Designing a nanobody against D-aminoacyl-tRNA deacylase

The starting design is a nanobody modelled against a patch of strand and helix on D-aminoacyl-tRNA deacylase. All structures and binding outcomes here come from computation, and none has been measured.

Target sequence: MRAVIQRVRAAKVTVLDELVSSIGPGLCVLVGIKCSDTTTDVEYLVRKILALRLFEDEGKRWQKSVKDLQLDILCVSQFTLYHRLKGNKPDFSAAMKGEDANQLYNHFLDRLRQSYDASKIQDGKFGAYMQVHIENDGPVTIELESPQPKHSEECVDK

Starting nanobody: QVQLVESGGGLVQAGGSLRLSCAASGFTFSILQGHWYRQAPGKEREWVAAINFATGSTHYADSVKGRFTISRDNAKNTVYLQMNSLKPEDTAVYYCNVKAASDWRPVENYWGQGTQVTVSA

Here is the predicted structure of the unmutated complex.
């Protein structure tokens, strides 16, 4: 399971020009789900997202987490984080698909809400074509991946 | 003067049902999300359910999944919580929370005063 975490001054999602979600200072988290991911991968990402020290304290960098500062988090599902590049056409066969991906993503959001403050967790629209507005603050961008087993199951195209 | 008014609380026997309502008034904004929280005596406030007003997407705490249903009425700026198969451990004060914004304004966060739900054995 992968995430791209950006520290933001503001972020929002629109779909067909309708505002779906909006945050001020906090984190924008793009989440990619691998075909072999489970609830164990969810717990890893939830813990790391809430604990990473990406904010200042008294002018010192890298001191406070989003949870320490009680700031908002906007999560967006992003299957393209599980890409394979052999040529210029990306292959996304490693990404979890369909209803299974939607269910695990919603479980991730539920766990994030339970582990923090549900009023501070916002989401886009899973599977929709979205406009994601990101005002990165810094910039600060962190890539995460949950621990990978030595042998992983191959995905079956549906 | 934005106000949130919860209603529909009360006393019910285990296995019974209640429907909570939260009406928002005095507004010049659009509701983005509705939430329900609860606080039992001597416990910390816990999140129960969320709904996105634009998409209708819903999320639930594990303790209430399959028993509680959050819904909304965009025209009335109202959030609902249908609580079925109630258990004594559901006894709490239930709080409504809404997040609201316009496209060009900061997100604002509003809380209701709470409504008591009591589930007897």

Residues are numbered sequentially along each chain, without an antibody numbering scheme. The binder's CDR1 and CDR2 lie along target strand residues L19, V20 and S22, while its framework Y37 and W47 meet the helical region from target R113 to S119. Salt bridges join binder K65, K99 and D103 to target D110, D72 and K12, respectively. Each design makes swaps in the best binder so far, called the incumbent.

If we swap in N52T and A54S, does the binder hold onto the target any differently?

Prediction: Yes, it loses hold. In the incumbent's CDR2, N52 hydrogen-bonds to the backbone of target V20, and A54 rests against that valine. The variant has no reliable placement, so its contacts are unknown. Threonine may be too short to replace the amide's bond, though serine could share the blame. The starting design stays.

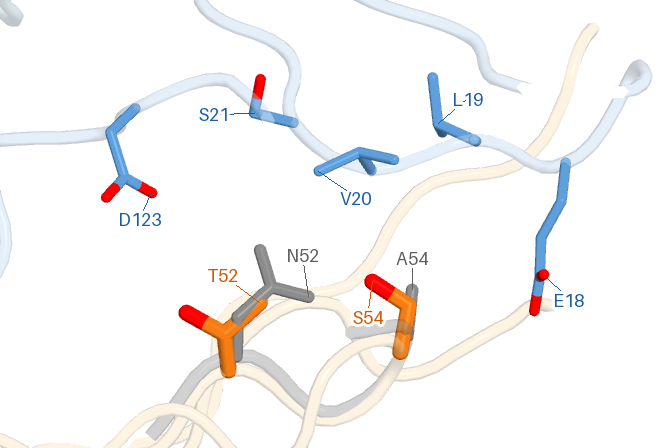
Binder swaps N52T and A54S near target L19, V20 and S21, with old side chains gray, new ones orange and target residues blue. These views use one predicted model apiece and draw its polar contacts as dashes; some don't hold up in repeat predictions, and the text doesn't count them.

Does the N52A and V107L design gain or lose affinity compared with the incumbent?

Prediction: It loses affinity, and its position on the target is uncertain. Alanine has no side-chain donor for the backbone of target V20, and leucine adds bulk where CDR3's V107 touches target S22. A second setback involving binder N52 suggests that its bond matters, without isolating it. Neither swap is kept.

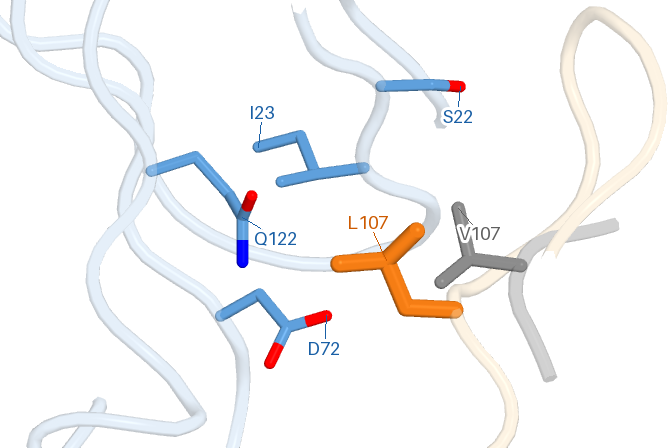
Binder swap V107L near target S22, I23 and Q122.

Are Q33N and H59E together positive, negative or null for affinity?

Prediction: Negative, most likely. Q33 in CDR1 leans on target Q122, while H59 in CDR2 touches target L109 and hydrogen-bonds to target R113. Glutamate might seem a natural partner for arginine, but the target's acidic D110 and D123 are also nearby and could repel it. No dependable pose emerges to check this, and the incumbent stands.

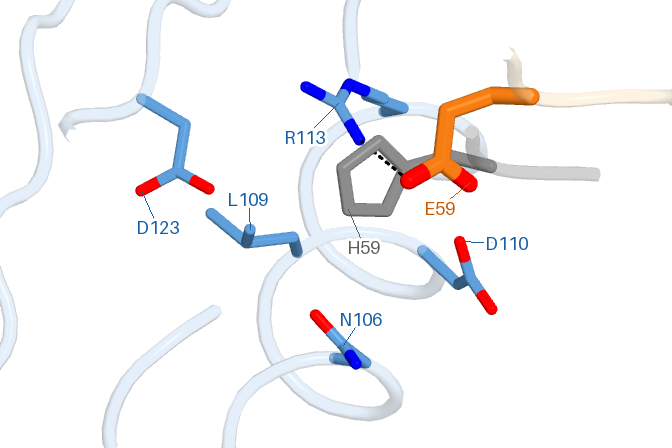
Binder swap H59E near target D110, R113 and D123.

Is the L32Y and D103G design a gain or a loss for binding?

Prediction: Seemingly a loss, so it is set aside. CDR1's L32 lies against target L19 and S22, where an aromatic ring may fit poorly. Glycine removes the CDR3 salt bridge to target K12 and may loosen the loop. The model cannot place the variant with confidence, leaving both explanations open.

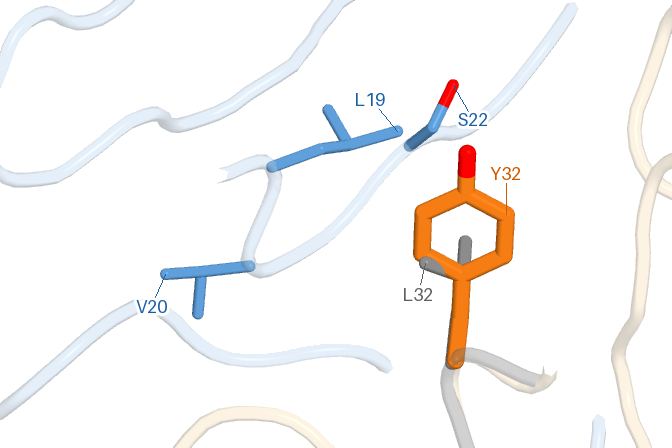
Binder swap L32Y, laid onto the earlier design's pose, near target L19, V20 and S22.

Assume Q33N and K99R are introduced. Is binding predicted to drop?

Prediction: No, it rises. Binder N33 hydrogen-bonds to target Q122, which glutamine only leaned on. In CDR3, R99 keeps lysine's salt bridge to target D72 and its bond to the backbone of target S119. It also bonds to the target's S22 backbone and touches Q122, plausibly because arginine spreads its donors more widely. Binder H59 loses touch with target L109. Either swap may drive the gain, and this design becomes the incumbent.

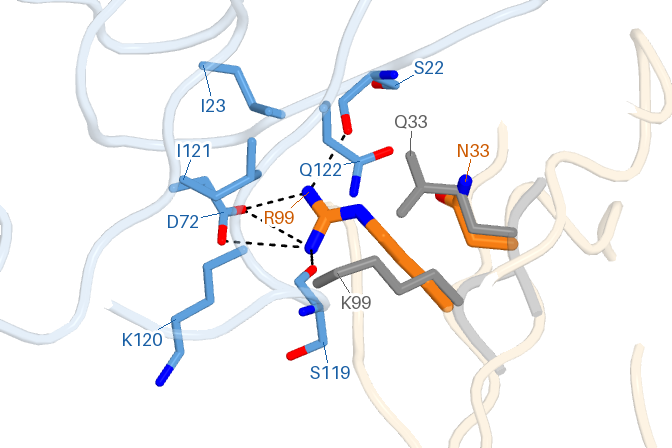
Binder swaps K99R and Q33N near target S22, D72, S119 and Q122.

Do N33I and A101G render the binder less effective?

Prediction: Yes, far less effective, with no trustworthy pose. Isoleucine cannot make binder N33's hydrogen bond to target Q122. A101 only grazes target S22, but glycine there could make CDR3 more flexible. The incumbent is unchanged.

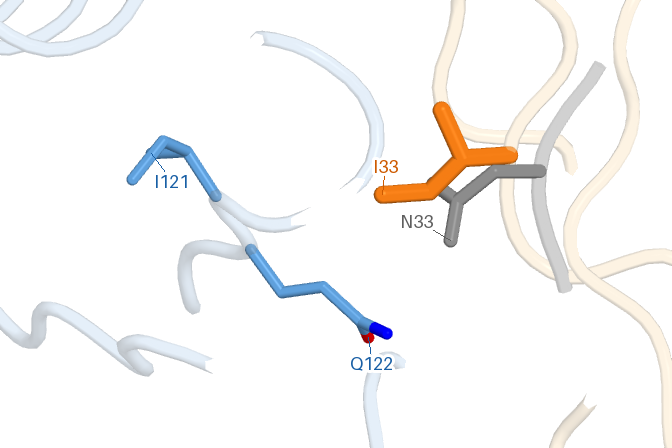
Binder swap N33I near target I121 and Q122.

With N33D and R99F, does the binder hold on any differently?

Prediction: Yes, it loses a great deal of hold. Phenylalanine offers neither binder R99's charge for target D72 nor its donors for the target's S22 and S119 backbone. Aspartate keeps N33's shape but gives up its donor group. These are likely costs, although no settled pose confirms them. Both swaps are dropped.

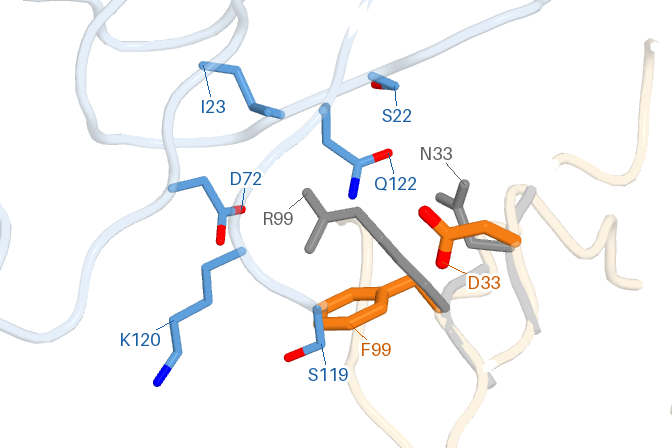
Binder swaps R99F and N33D, laid onto the earlier design's pose, near target S22, D72, S119 and Q122.

Does the N33E and R99H design gain or lose affinity?

Prediction: It loses affinity heavily and cannot be placed reliably. Histidine is shorter than arginine and mostly uncharged, so it probably cannot sustain the salt bridge to target D72. Glutamate puts a longer, acidic side chain where binder N33 bonded to target Q122. The incumbent keeps N33 and R99.

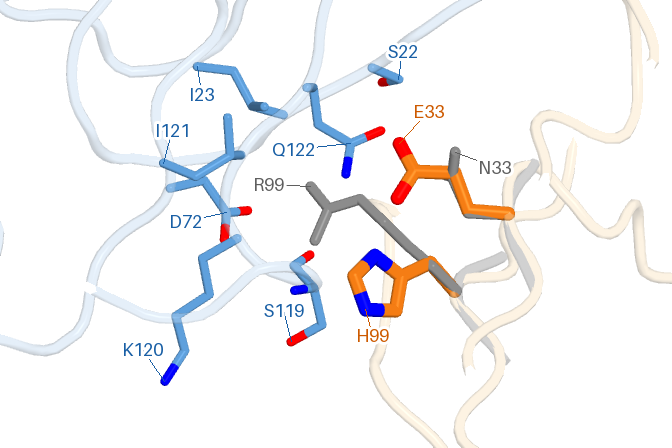
Binder swaps R99H and N33E, laid onto the earlier design's pose, near target D72, S119 and Q122.

How do L32F and N109S rate for affinity: positive, negative or null?

Prediction: Strongly negative, most likely. The binder's N109, in CDR3, only brushes target S119, whereas its L32 sits against target L19 and S22. As with tyrosine, a ring at position 32 accompanies an uncertain pose, which hints at limited room, though neither ring is tested alone. The incumbent remains.

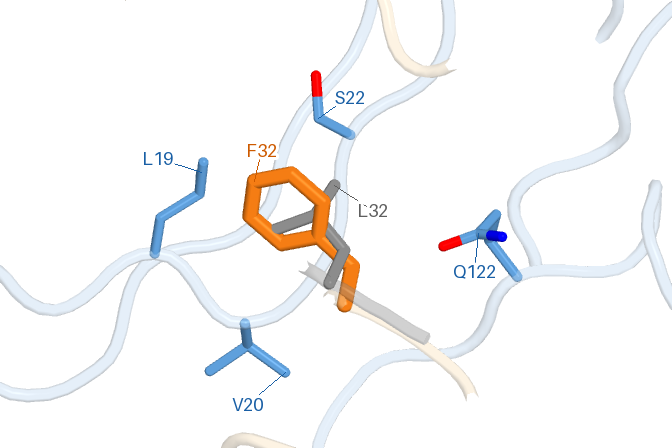
Binder swap L32F near target L19, V20 and S22.

Is the N52I and A54P design a gain or a loss?

Prediction: Seemingly a large loss, and the binder finds no convincing placement. Isoleucine cannot supply N52's bond to the backbone of target V20. Proline may distort CDR2 where A54 meets target E18 and V20. Every replacement of binder N52 has accompanied a predicted loss, so asparagine stays, as does A54.

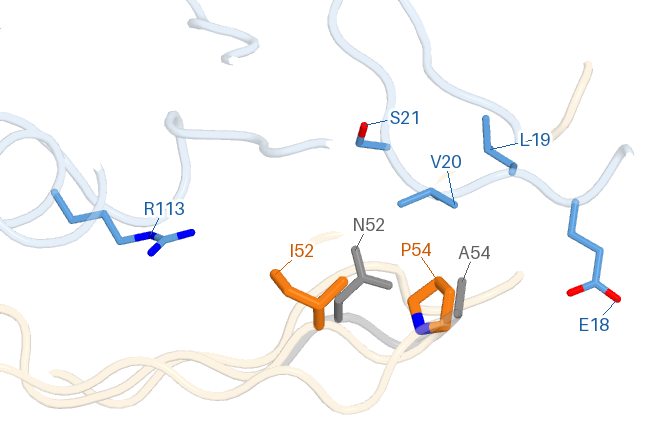
Binder swaps A54P and N52I near target E18, L19 and V20.

Suppose L32I and H59R are introduced. Is binding predicted to drop?

Prediction: Yes, it drops. Binder I32 keeps contact with target L19 but not S22, and binder A54 leaves target V20. R59 gains a hydrogen bond to target N106 and a salt bridge to target D123, but trades histidine's bond with target R113 for a close approach of like charges. That repulsion may outweigh the new partners. The incumbent holds.

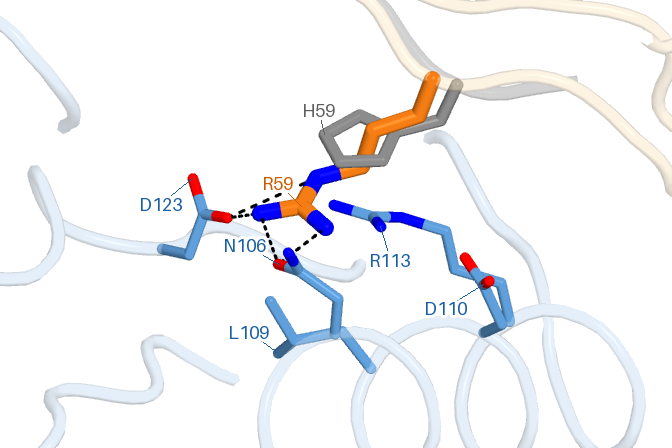
Binder swap H59R near target N106, R113 and D123.

Do N33S and D103H make the binder less effective?

Prediction: No, about equally effective. Binder S33 only skims target Q122, giving up the hydrogen bond. Binder D103 has little contact with target K12 in this incumbent, whereas H103 bonds to K12 through its own backbone and also to the backbone of target D17. Binder R99 gains contact with target S119. Gains and losses may cancel, and the incumbent is retained.

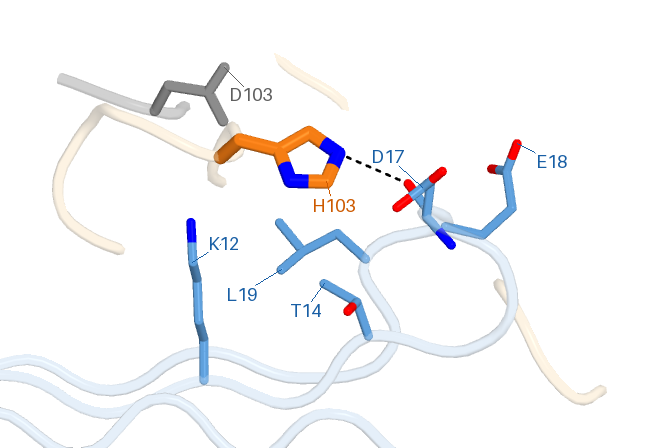
Binder swap D103H near target K12, D17 and L19.

If we swap in L32I and D103L, is the hold any different?

Prediction: Yes, it holds on better. Binder I32 touches target S21 as well as L19 and S22. Binder L103 makes a backbone hydrogen bond to target K12 and lays its side chain against target L19, a hydrophobic match that aspartate cannot offer. Since L32I also appears in a losing design, it is no guarantee of improvement. Both swaps enter the new incumbent.

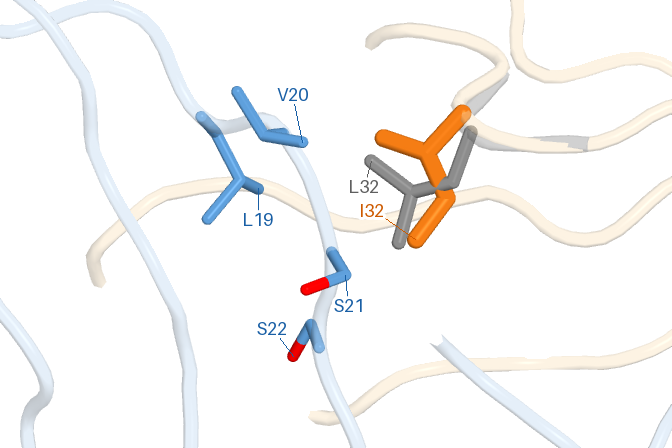
Binder swap L32I near target L19, S21 and S22.

Does the H35T and N109E design gain or lose affinity?

Prediction: It gains a great deal. T35 in CDR1 touches target S119 as histidine did, and binder E109 just grazes that serine, where asparagine had no lasting contact. More changes elsewhere: binder Y37 settles against target D117, while binder W47 bonds to the backbone of target R113 and meets target Q114. Binder A54 loses target V20, and binder R99 and V107 lose target S22. The smaller threonine may let the framework sit closer, but neither swap is isolated. This is the new incumbent.

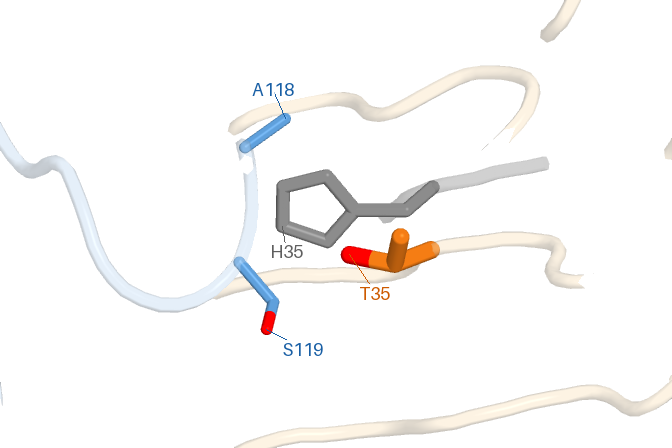
Binder swap H35T near target A118 and S119.

Are T35N and E109D positive, negative or null for affinity?

Prediction: Strongly negative, most likely. Binder N35 still touches target S119, while the shorter binder D109 has no stable target contact. The contacts that Y37 and W47 just gained disappear, although binder Y37 now bonds to the backbone of target S119 and binder D62 to target Q114. Framework seating may therefore depend on side-chain shape at 35 or 109, since local contacts hardly explain the drop. The incumbent stays.

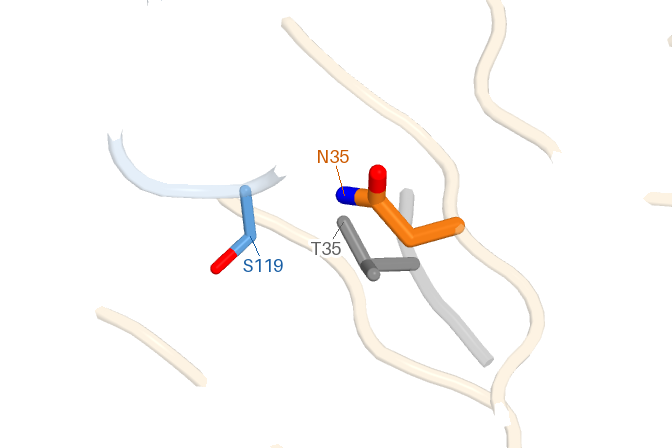
Binder swap T35N near target S119.

The best design overall carries L32I, Q33N, H35T, K99R, D103L and N109E. It is predicted to bind far better than the start, with a confidently modelled interface.

Final nanobody: QVQLVESGGGLVQAGGSLRLSCAASGFTFSIINGTWYRQAPGKEREWVAAINFATGSTHYADSVKGRFTISRDNAKNTVYLQMNSLKPEDTAVYYCNVRAASLWRPVEEYWGQGTQVTVSA

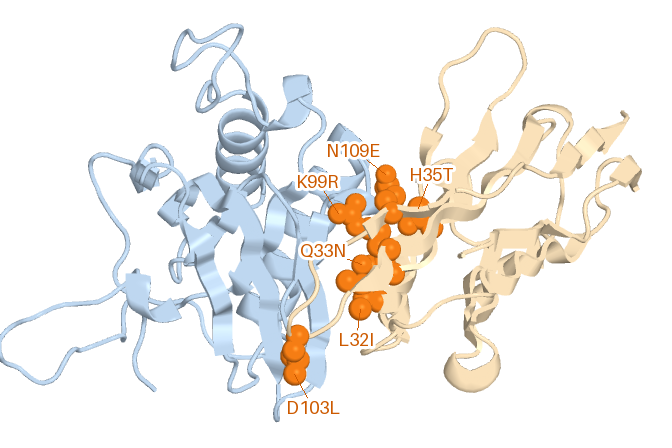
The final complex, with the target pale blue, the binder pale orange and side chains that differ from the start as orange spheres.

The predictions favor a binder whose aromatic framework residues, Y37 and W47, sit snugly against the target's R113 to S119 region, supported by the pairing of binder T35 and E109. They favor a long, positive side chain at binder 99 for target D72 and the S119 backbone, with binder K65 meeting target D110. Hydrogen bonds come from binder N33 to target Q122, N52 to the target's V20 backbone, and H59 to target R113. Along the target's L19 to S22 strand, aliphatic side chains at binder 32 and 103 suit best.

They disfavor rings at binder 32, replacing N52, acidic or hydrophobic residues at 33, either charge at 59, losing the charge at 99, and pairing N35 with D109. Because all swaps come in pairs, each single-position preference remains an inference.